# A nanobody against a bacterial YCII-related protein

An arginine on a β-strand stands out in this site on a bacterial YCII-related domain-containing protein. Other basic side chains lie nearby, along with a glycine-containing loop and a stretch of helix. The binder is a 122-residue nanobody.

Target sequence: MKYGFLLLLAVFFFNSGFAQTKKEKTFKDGDYVMKQYYFVMLTKGARRHEITDTAIINKIQAGHLANIDRLAKEGKILVAGPFGDNGDWRGIFIFDCETQEEVEKLLQSDPAIAAGRLAYEIHPWWTAKNAVFK

Starting nanobody: QVQLQESGGGLVQAGGSLRLSCAKSGRSSVTFVMGWFRQAPGKEREFVAAIKRPDDSTNYADSVKGRFTILRDKGMNTAYLQMNSLEPEDTAVYYCAAATNFGYGESDMDFWGQGTQVTVSS

Predicted complex (target, then binder):
Amino acid sequence: MKYGFLLLLAVFFFNSGFAQTKKEKTFKDGDYVMKQYYFVMLTKGARRHEITDTAIINKIQAGHLANIDRLAKEGKILVAGPFGDNGDWRGIFIFDCETQEEVEKLLQSDPAIAAGRLAYEIHPWWTAKNAVFK
Amino acid sequence: QVQLQESGGGLVQAGGSLRLSCAKSGRSSVTFVMGWFRQAPGKEREFVAAIKRPDDSTNYADSVKGRFTILRDKGMNTAYLQMNSLEPEDTAVYYCAAATNFGYGESDMDFWGQGTQVTVSS
């Protein structure tokens, strides 16, 4: 009886704690389930003009595309795409991550960001869960 | 991953013509601009010409307008630079480049070829 009570208390405590600290941020808004994603604006980085060696640029860009492919396969990046105009804004990512700290860490693994060819802004972004473009 | 390969460089007499080609291969990637830059010895790399998808609108450096034409081959991911009425001042290494956005500046380019030498003798 004493050992059974301690086991039940420990299991219940762990399950409750883990369940509450790992979840998506969601709420119901009428018939919709709203979910928080992370919107990332990619901009020209501060060192973009300093990096002019074409072999270095090619290597950075290859790593950038490979990092996007990896994060998409892991389910971390849901959307990636460039802007179709000429400006300081280069593209966006939509991340499905639990925290902004996770997004920050994943962005630092991008060689274009690490080299300073790209910079970024991270914004928590709410929309209908699993929204699709029609 | 994405590779650009130039061809068609060489030695030509002043007044002559030359056609450069740039083939994009490897990983598929969205590119909206293909273009050419050149660098003469001791000079900075400079813009020559660019063509945009999908409407094939073009831009040229003033120094080459009317003499150079940029073209794109449908279905092959190839850009061409037709260079006519060549002058000794056109002597340079010519680089193919491509951008994932609509910019034509050197810092807008995300992919670069290795370069091909064009030499115009007087």

Every structure and effect described here is a computed prediction, and none has been confirmed by experiment. Positions run sequentially along each chain and follow no antibody numbering scheme.

The arginine is the target's R90. In the starting model it meets N101, D108 and D110 of the nanobody's third complementarity-determining region (CDR3). The two aspartates also reach the target's K44, R48 and R117, while the nanobody's F111 and W112 lie against the helical surface. Each candidate is made from the best design so far, called the incumbent, and is compared with it.

## R27Y

Replacing this CDR1 arginine with tyrosine reduces predicted binding. The nanobody's R27 rests against the target's helical L65 and forms a salt bridge with D69. Tyrosine offers nonpolar surface but no positive charge, so the missing ion pair is a plausible cause. The candidate cannot be placed reliably on the target, and R27 stays.

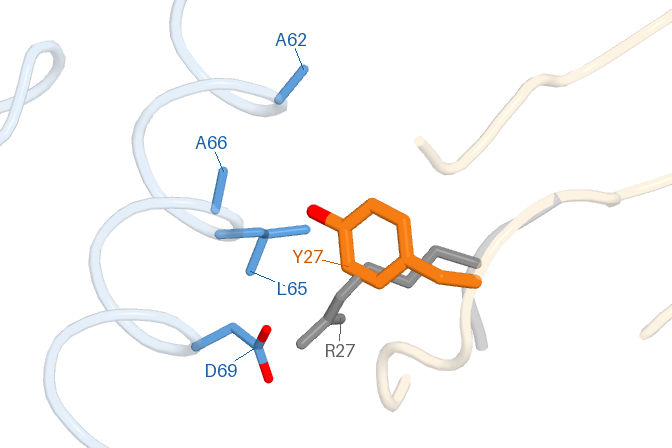
R27Y near the target's L65 and D69, with the old side chain in gray, the new one in orange and target residues in blue. These views use one predicted model apiece and draw its polar contacts as dashes; the text counts only contacts that most of the models share.

## D110I

With isoleucine at CDR3 position 110, predicted binding is greatly reduced. The original aspartate forms salt bridges with the target's R48, R90 and R117 and touches Q61. No dependable complex emerges for the candidate, probably because a hydrocarbon side chain leaves those clustered arginines without their countercharge. The starting design remains the incumbent.

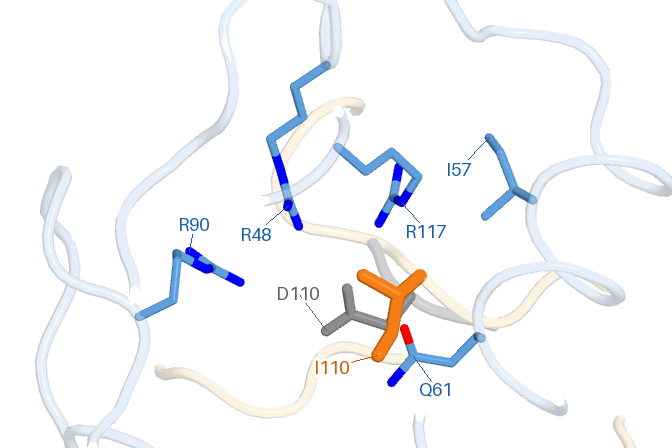
D110I laid onto the earlier design's pose, among the target's R48, Q61, R90 and R117.

## S28G+S107A+D110T

Together these substitutions reduce predicted binding sharply, and none is kept. In the nanobody, S28 of CDR1 has no regular partner, while S107 of CDR3 lies against the target's H49 and hydrogen-bonds to R48 through its backbone. Threonine at 110 is polar but cannot form the aspartate's salt bridges. That makes it the likeliest cause, though the effects are not separated and the candidate's position is uncertain.

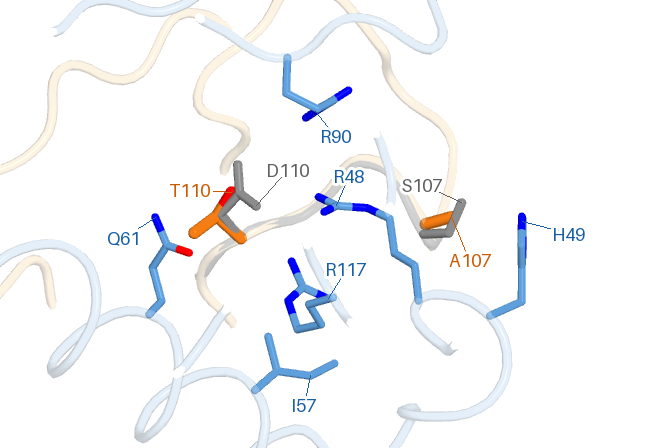
D110T and S107A laid onto the earlier design's pose, near the target's R48, H49, R90 and R117.

## G103D

Predicted binding is reduced by an aspartate at this CDR3 position. The glycine only grazes the target's N86. Aspartate lies against N86, forms salt bridges with K44 and R90, and hydrogen-bonds to the backbone of G87. The nanobody's R27 also gains a bond to the backbone of L65.

Meanwhile the nanobody's N101 gains a hydrogen bond to the R90 side chain, but loses its packing there and its bonds to the backbone of F83 and R90. The new ion pairs may not repay that disruption. Glycine is retained.

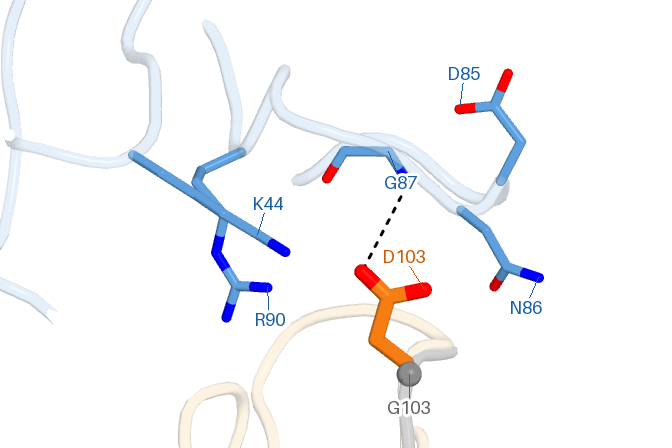
G103D beside the target's K44, N86, G87 and R90.

## D108A

A large reduction in predicted binding follows this CDR3 substitution. The nanobody's D108 forms salt bridges with the target's K44 and R90, and its backbone hydrogen-bonds to R90. Alanine removes the carboxylate, and the candidate has no well-defined placement. The basic patch appears to need an acid here as well, so D108 stays.

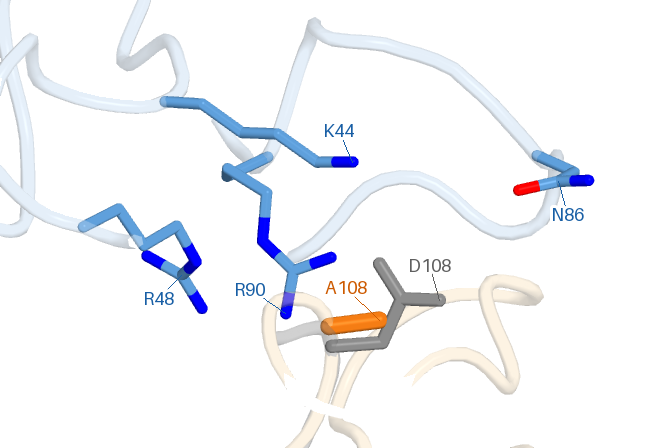
D108A near the target's K44, R48 and R90.

## K52I+R53A+D110T

This combination leaves predicted binding far below the incumbent's and is discarded. The nanobody's K52 and R53, in CDR2, make no persistent contact with the target. Removing their positive charges might seem helpful near a basic site, but D110T again takes away the acid facing the target's arginines. With no trustworthy complex and all three changes made together, the CDR2 substitutions cannot be judged individually.

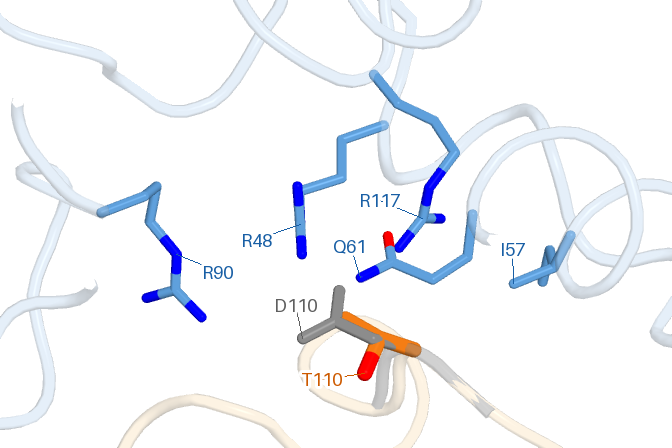
D110T among the target's R48, Q61, R90 and R117.

## V30L

Leucine at this CDR1 position improves predicted binding. Valine has no stable contact, whereas the longer side chain reaches the nonpolar ring of the target's P82. CDR3 adjusts too: N101 gains a hydrogen bond to the target's R90, and F102 gains a backbone-to-backbone bond with D85. D108 and D110 both lose their links to R90.

The benefit could come from the added packing or from the resettled loop. The candidate becomes the incumbent.

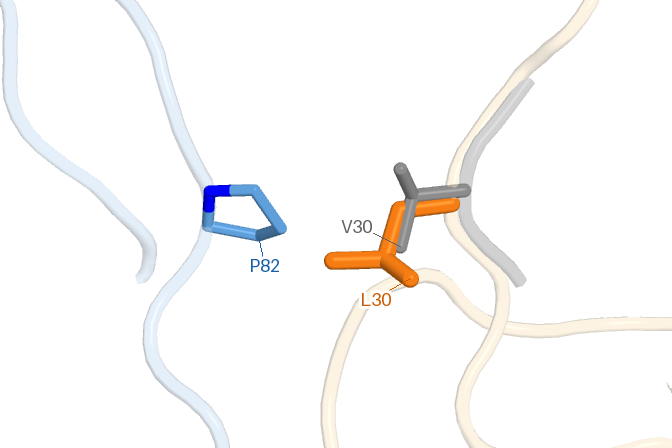
V30L next to the target's P82.

## F102S

Exchanging this CDR3 phenylalanine for serine greatly improves predicted binding. The aromatic residue lies over the target's G84 and D85. Serine keeps the contact and backbone bond with D85 and adds a hydrogen bond to the backbone of G84. The nanobody's D108 also regains its salt bridge with R90.

Glycine leaves a loop's backbone accessible, and a small hydroxyl seems to suit that polar surface better than a bulky ring. F102S joins V30L in the incumbent.

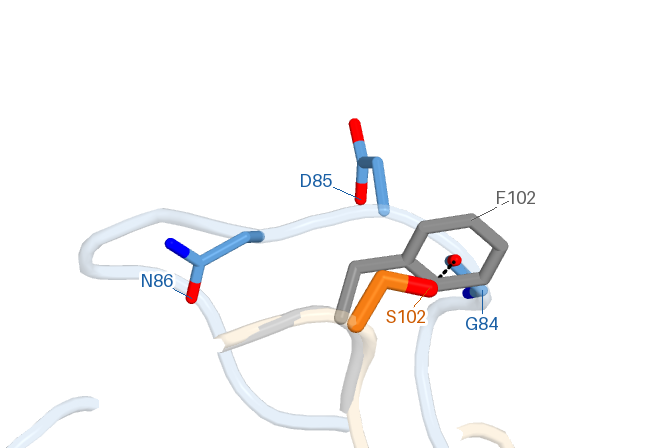
F102S against the target's G84, D85 and N86.

## T100Q

Predicted binding is essentially unchanged by glutamine at CDR3 position 100. Threonine touches the target's P82, while the longer amide instead hydrogen-bonds to the helical Q61. The nanobody's D108 loses its salt bridge with R90. Gains and losses appear to balance, and the incumbent keeps threonine.

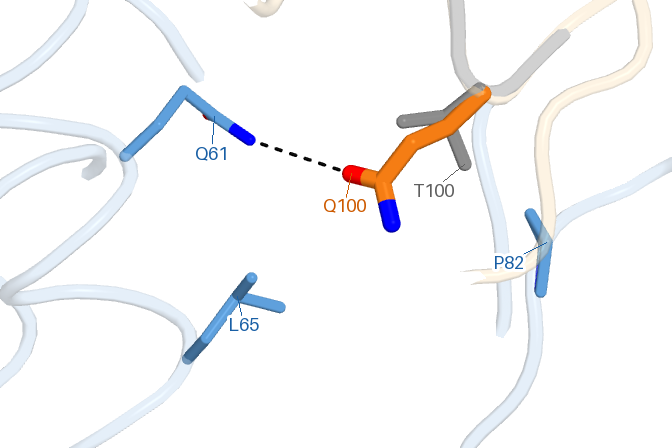
T100Q with the target's Q61, L65 and P82.

## R27Y revisited

Made in the current incumbent, the tyrosine substitution reduces predicted binding. This time the complex is clear enough to read: tyrosine only brushes the target's D69, and arginine's salt bridge and its contact with L65 are both gone. Arginine seems to fit because its aliphatic stem can lie along the leucine while its charged tip reaches the acid. R27 is kept.

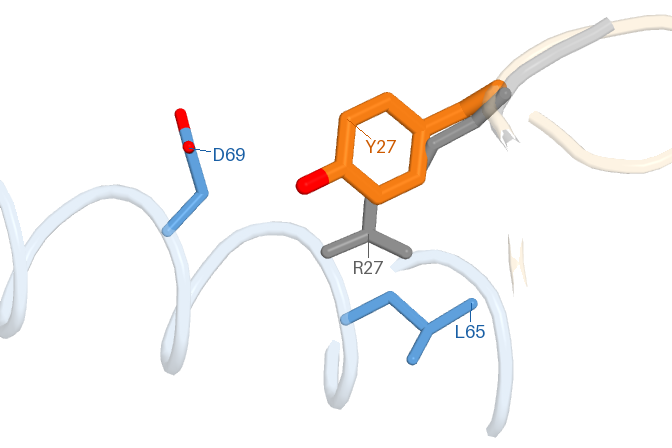
R27Y beside the target's L65 and D69.

## D56G

Glycine at this CDR2 position leaves predicted binding about the same. Neither the aspartate nor its replacement engages the target consistently, which fits a position outside the interface. The substitution is not adopted.

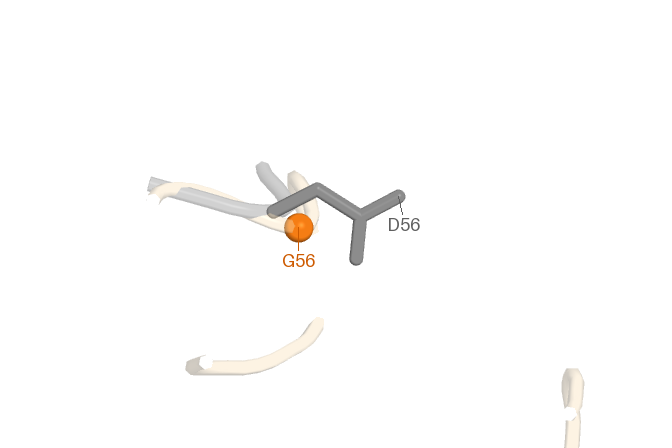
D56G, with no target residue close enough to be drawn.

## D110A

Trimming this aspartate to alanine reduces predicted binding severely. Alanine still touches the target's Q61, but the salt bridges to R48 and R117 disappear, and the nanobody's T100 loses contact with P82. Since small alanine and bulky isoleucine both fare badly, lost charge is a better explanation than crowding. D110 stays.

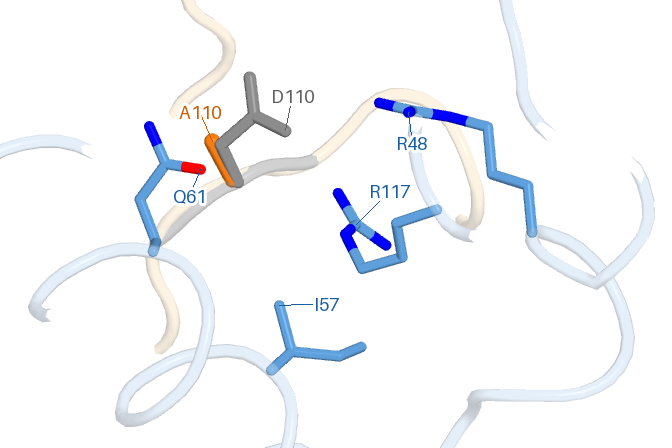
D110A near the target's R48, Q61 and R117.

## S107E

With glutamate at CDR3 position 107, predicted binding is largely unchanged. The backbone hydrogen bond to the target's R48 survives, and serine's contact with H49 gives way to a salt bridge with K44. The nanobody's D108, however, loses its bridge to R90. The extra acid may simply redistribute the ion pairs, and serine is retained.

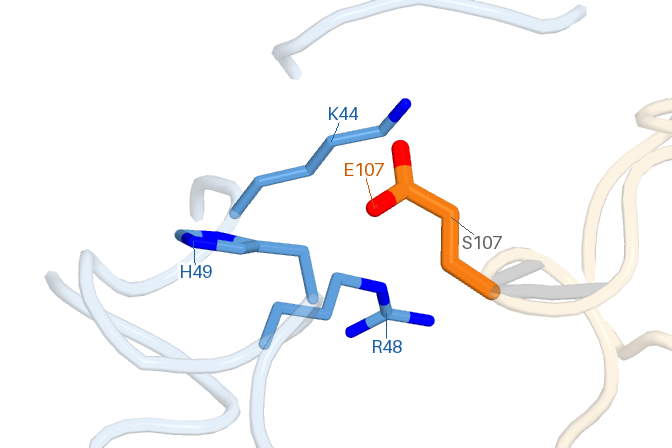
S107E with the target's K44, R48 and H49.

## P54A+T100Q+G105E

Predicted binding is improved by these three substitutions. Glutamine at 100 again trades contact with the target's P82 for a hydrogen bond to Q61, and the nanobody's L30 also leaves P82. Position 54 in CDR2 and position 105 in CDR3 have no lasting target contact before or after.

T100Q alone made little difference, so the contacts do not explain the gain. Altered loop flexibility or longer-range attraction to the basic site is possible, but no single substitution can be credited. All three are carried forward.

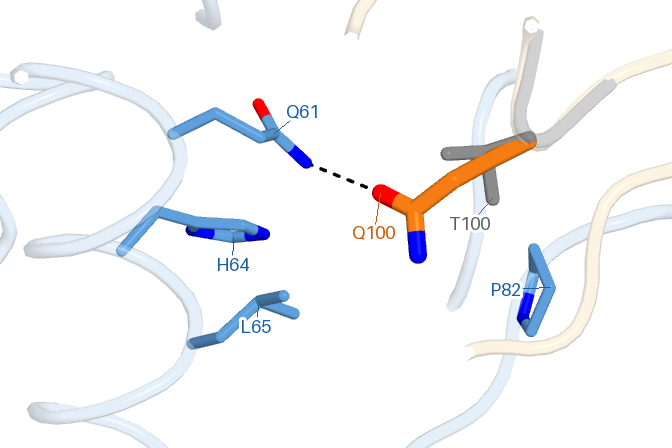
T100Q among the target's Q61, H64, L65 and P82.

## S107H

Histidine at 107 has no appreciable effect on predicted binding. In this incumbent, serine both touches and hydrogen-bonds to the target's H49. Histidine keeps the touch but bonds to K44 instead. Serine, glutamate and histidine all preserve the backbone bond to R48, which suggests that the main chain matters most here. S107 stays.

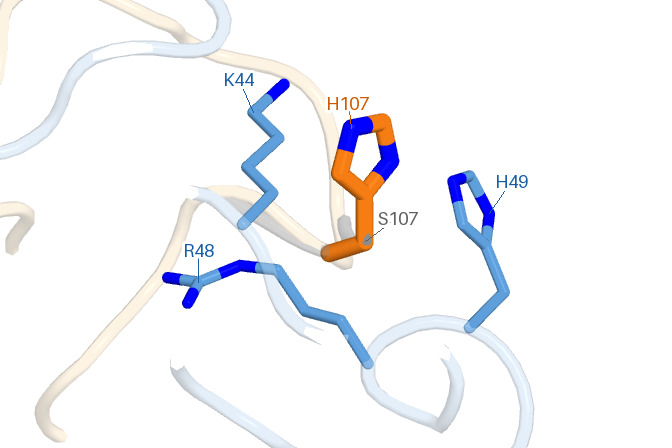
S107H near the target's K44, R48 and H49.

## L30V

Restoring valine in CDR1 leaves predicted binding practically unchanged. Leucine no longer holds a target contact in this incumbent, and valine now touches the target's P82. The earlier advantage of leucine therefore seems to depend on the surrounding sequence. The incumbent keeps L30.

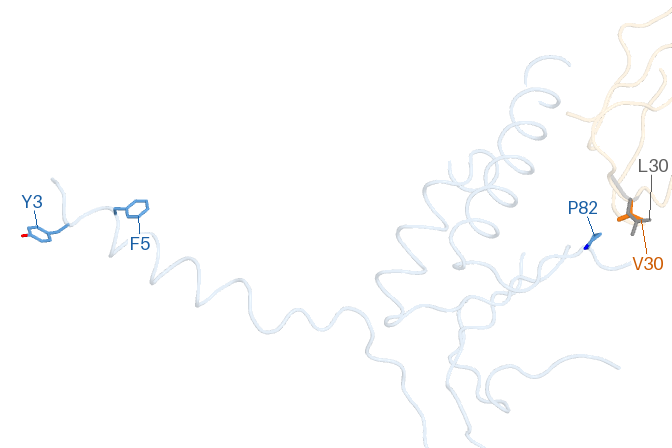
L30V with the target's Y3, F5 and P82.

## S29Y+F32M+Q100H

This set reduces predicted binding and is not kept. In CDR1, serine at 29 only skims the target's L65, whereas tyrosine rests on it and hydrogen-bonds to D69. Methionine at 32 preserves phenylalanine's contact with G84. In CDR3, histidine at 100 keeps the bond to Q61 and adds contact with P82, while G103 gains a backbone bond to the target's N86.

The nanobody's R27, though, loses its contact with L65. Tyrosine may be competing for the same stretch of helix, but the cause is not isolated. Added contacts do not guarantee a better prediction.

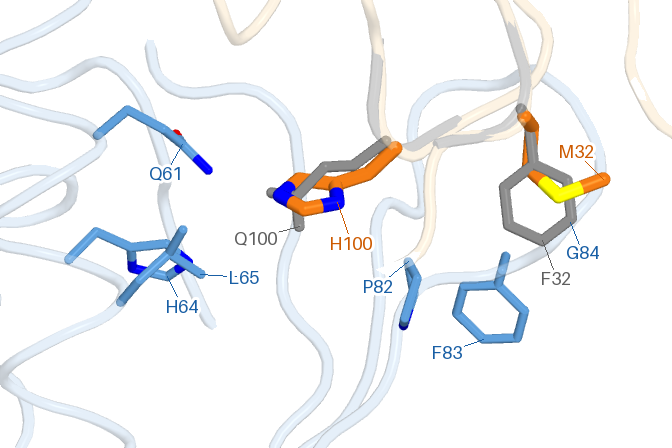
Q100H and F32M near the target's Q61, P82 and G84.

## L30V+S102F+D110T

Predicted binding is heavily reduced by this combination, and the incumbent stands. L30V alone was neutral. S102F removes the hydroxyl that bonds to the target's G84 backbone, and D110T removes the charge paired with R48 and R117. Earlier candidates suggest that both are costly, although their shares cannot be separated and the complex is too uncertain to show new contacts.

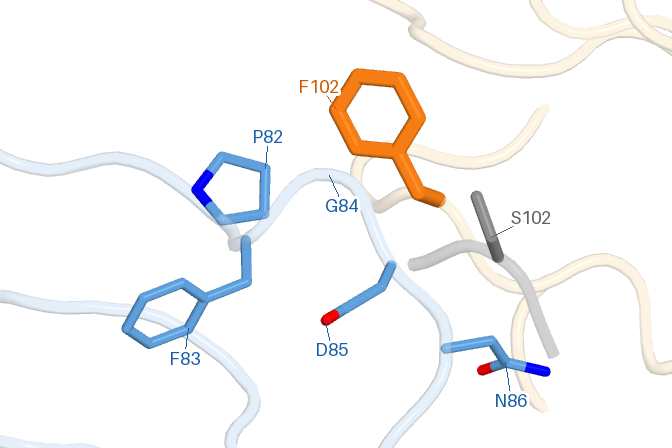
S102F along the target's loop at F83, G84, D85 and N86.

## The resulting design

The best design carries V30L+P54A+T100Q+F102S+G105E. Its predicted binding is greatly improved over the start, and its interface is modelled with confidence.

Final nanobody: QVQLQESGGGLVQAGGSLRLSCAKSGRSSLTFVMGWFRQAPGKEREFVAAIKRADDSTNYADSVKGRFTILRDKGMNTAYLQMNSLEPEDTAVYYCAAAQNSGYEESDMDFWGQGTQVTVSS

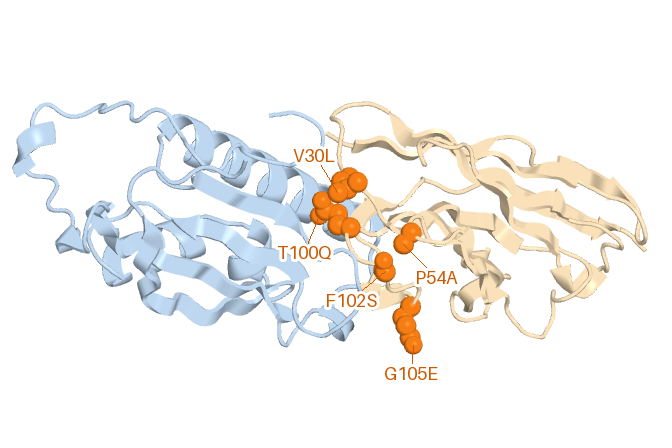
The whole final complex, with the target in pale blue, the nanobody in pale orange and the side chains that differ from the start as orange spheres.

## What this target wants from a binder

The predictions favor a CDR3 that meets the target's basic patch with well-placed acids: D108 facing K44 and R90, and D110 facing R48 and R117. Along the target's F83–D85 loop they favor polar side chains that bond to backbone, with asparagine at 101 and, most clearly, a small serine at 102. In CDR1, arginine at 27 suits the target's L65 and D69.

The nanobody's F111 and W112 cover the helical surface from T54 to L65, and Q1, F32, R45 and M109 add further contacts, though none of these is tested alone. There is latitude at binder position 107, at 100 between threonine and glutamine, at 56, and, in the final sequence, at 30 between leucine and valine.

The predictions disfavor neutral replacements for either interface aspartate, a return to phenylalanine at 102, and tyrosine at 27. Extra acids near the basic patch bring no automatic gain: aspartate at 103 forms new salt bridges yet disturbs N101 and lowers predicted binding. A new contact is best weighed against whatever it displaces.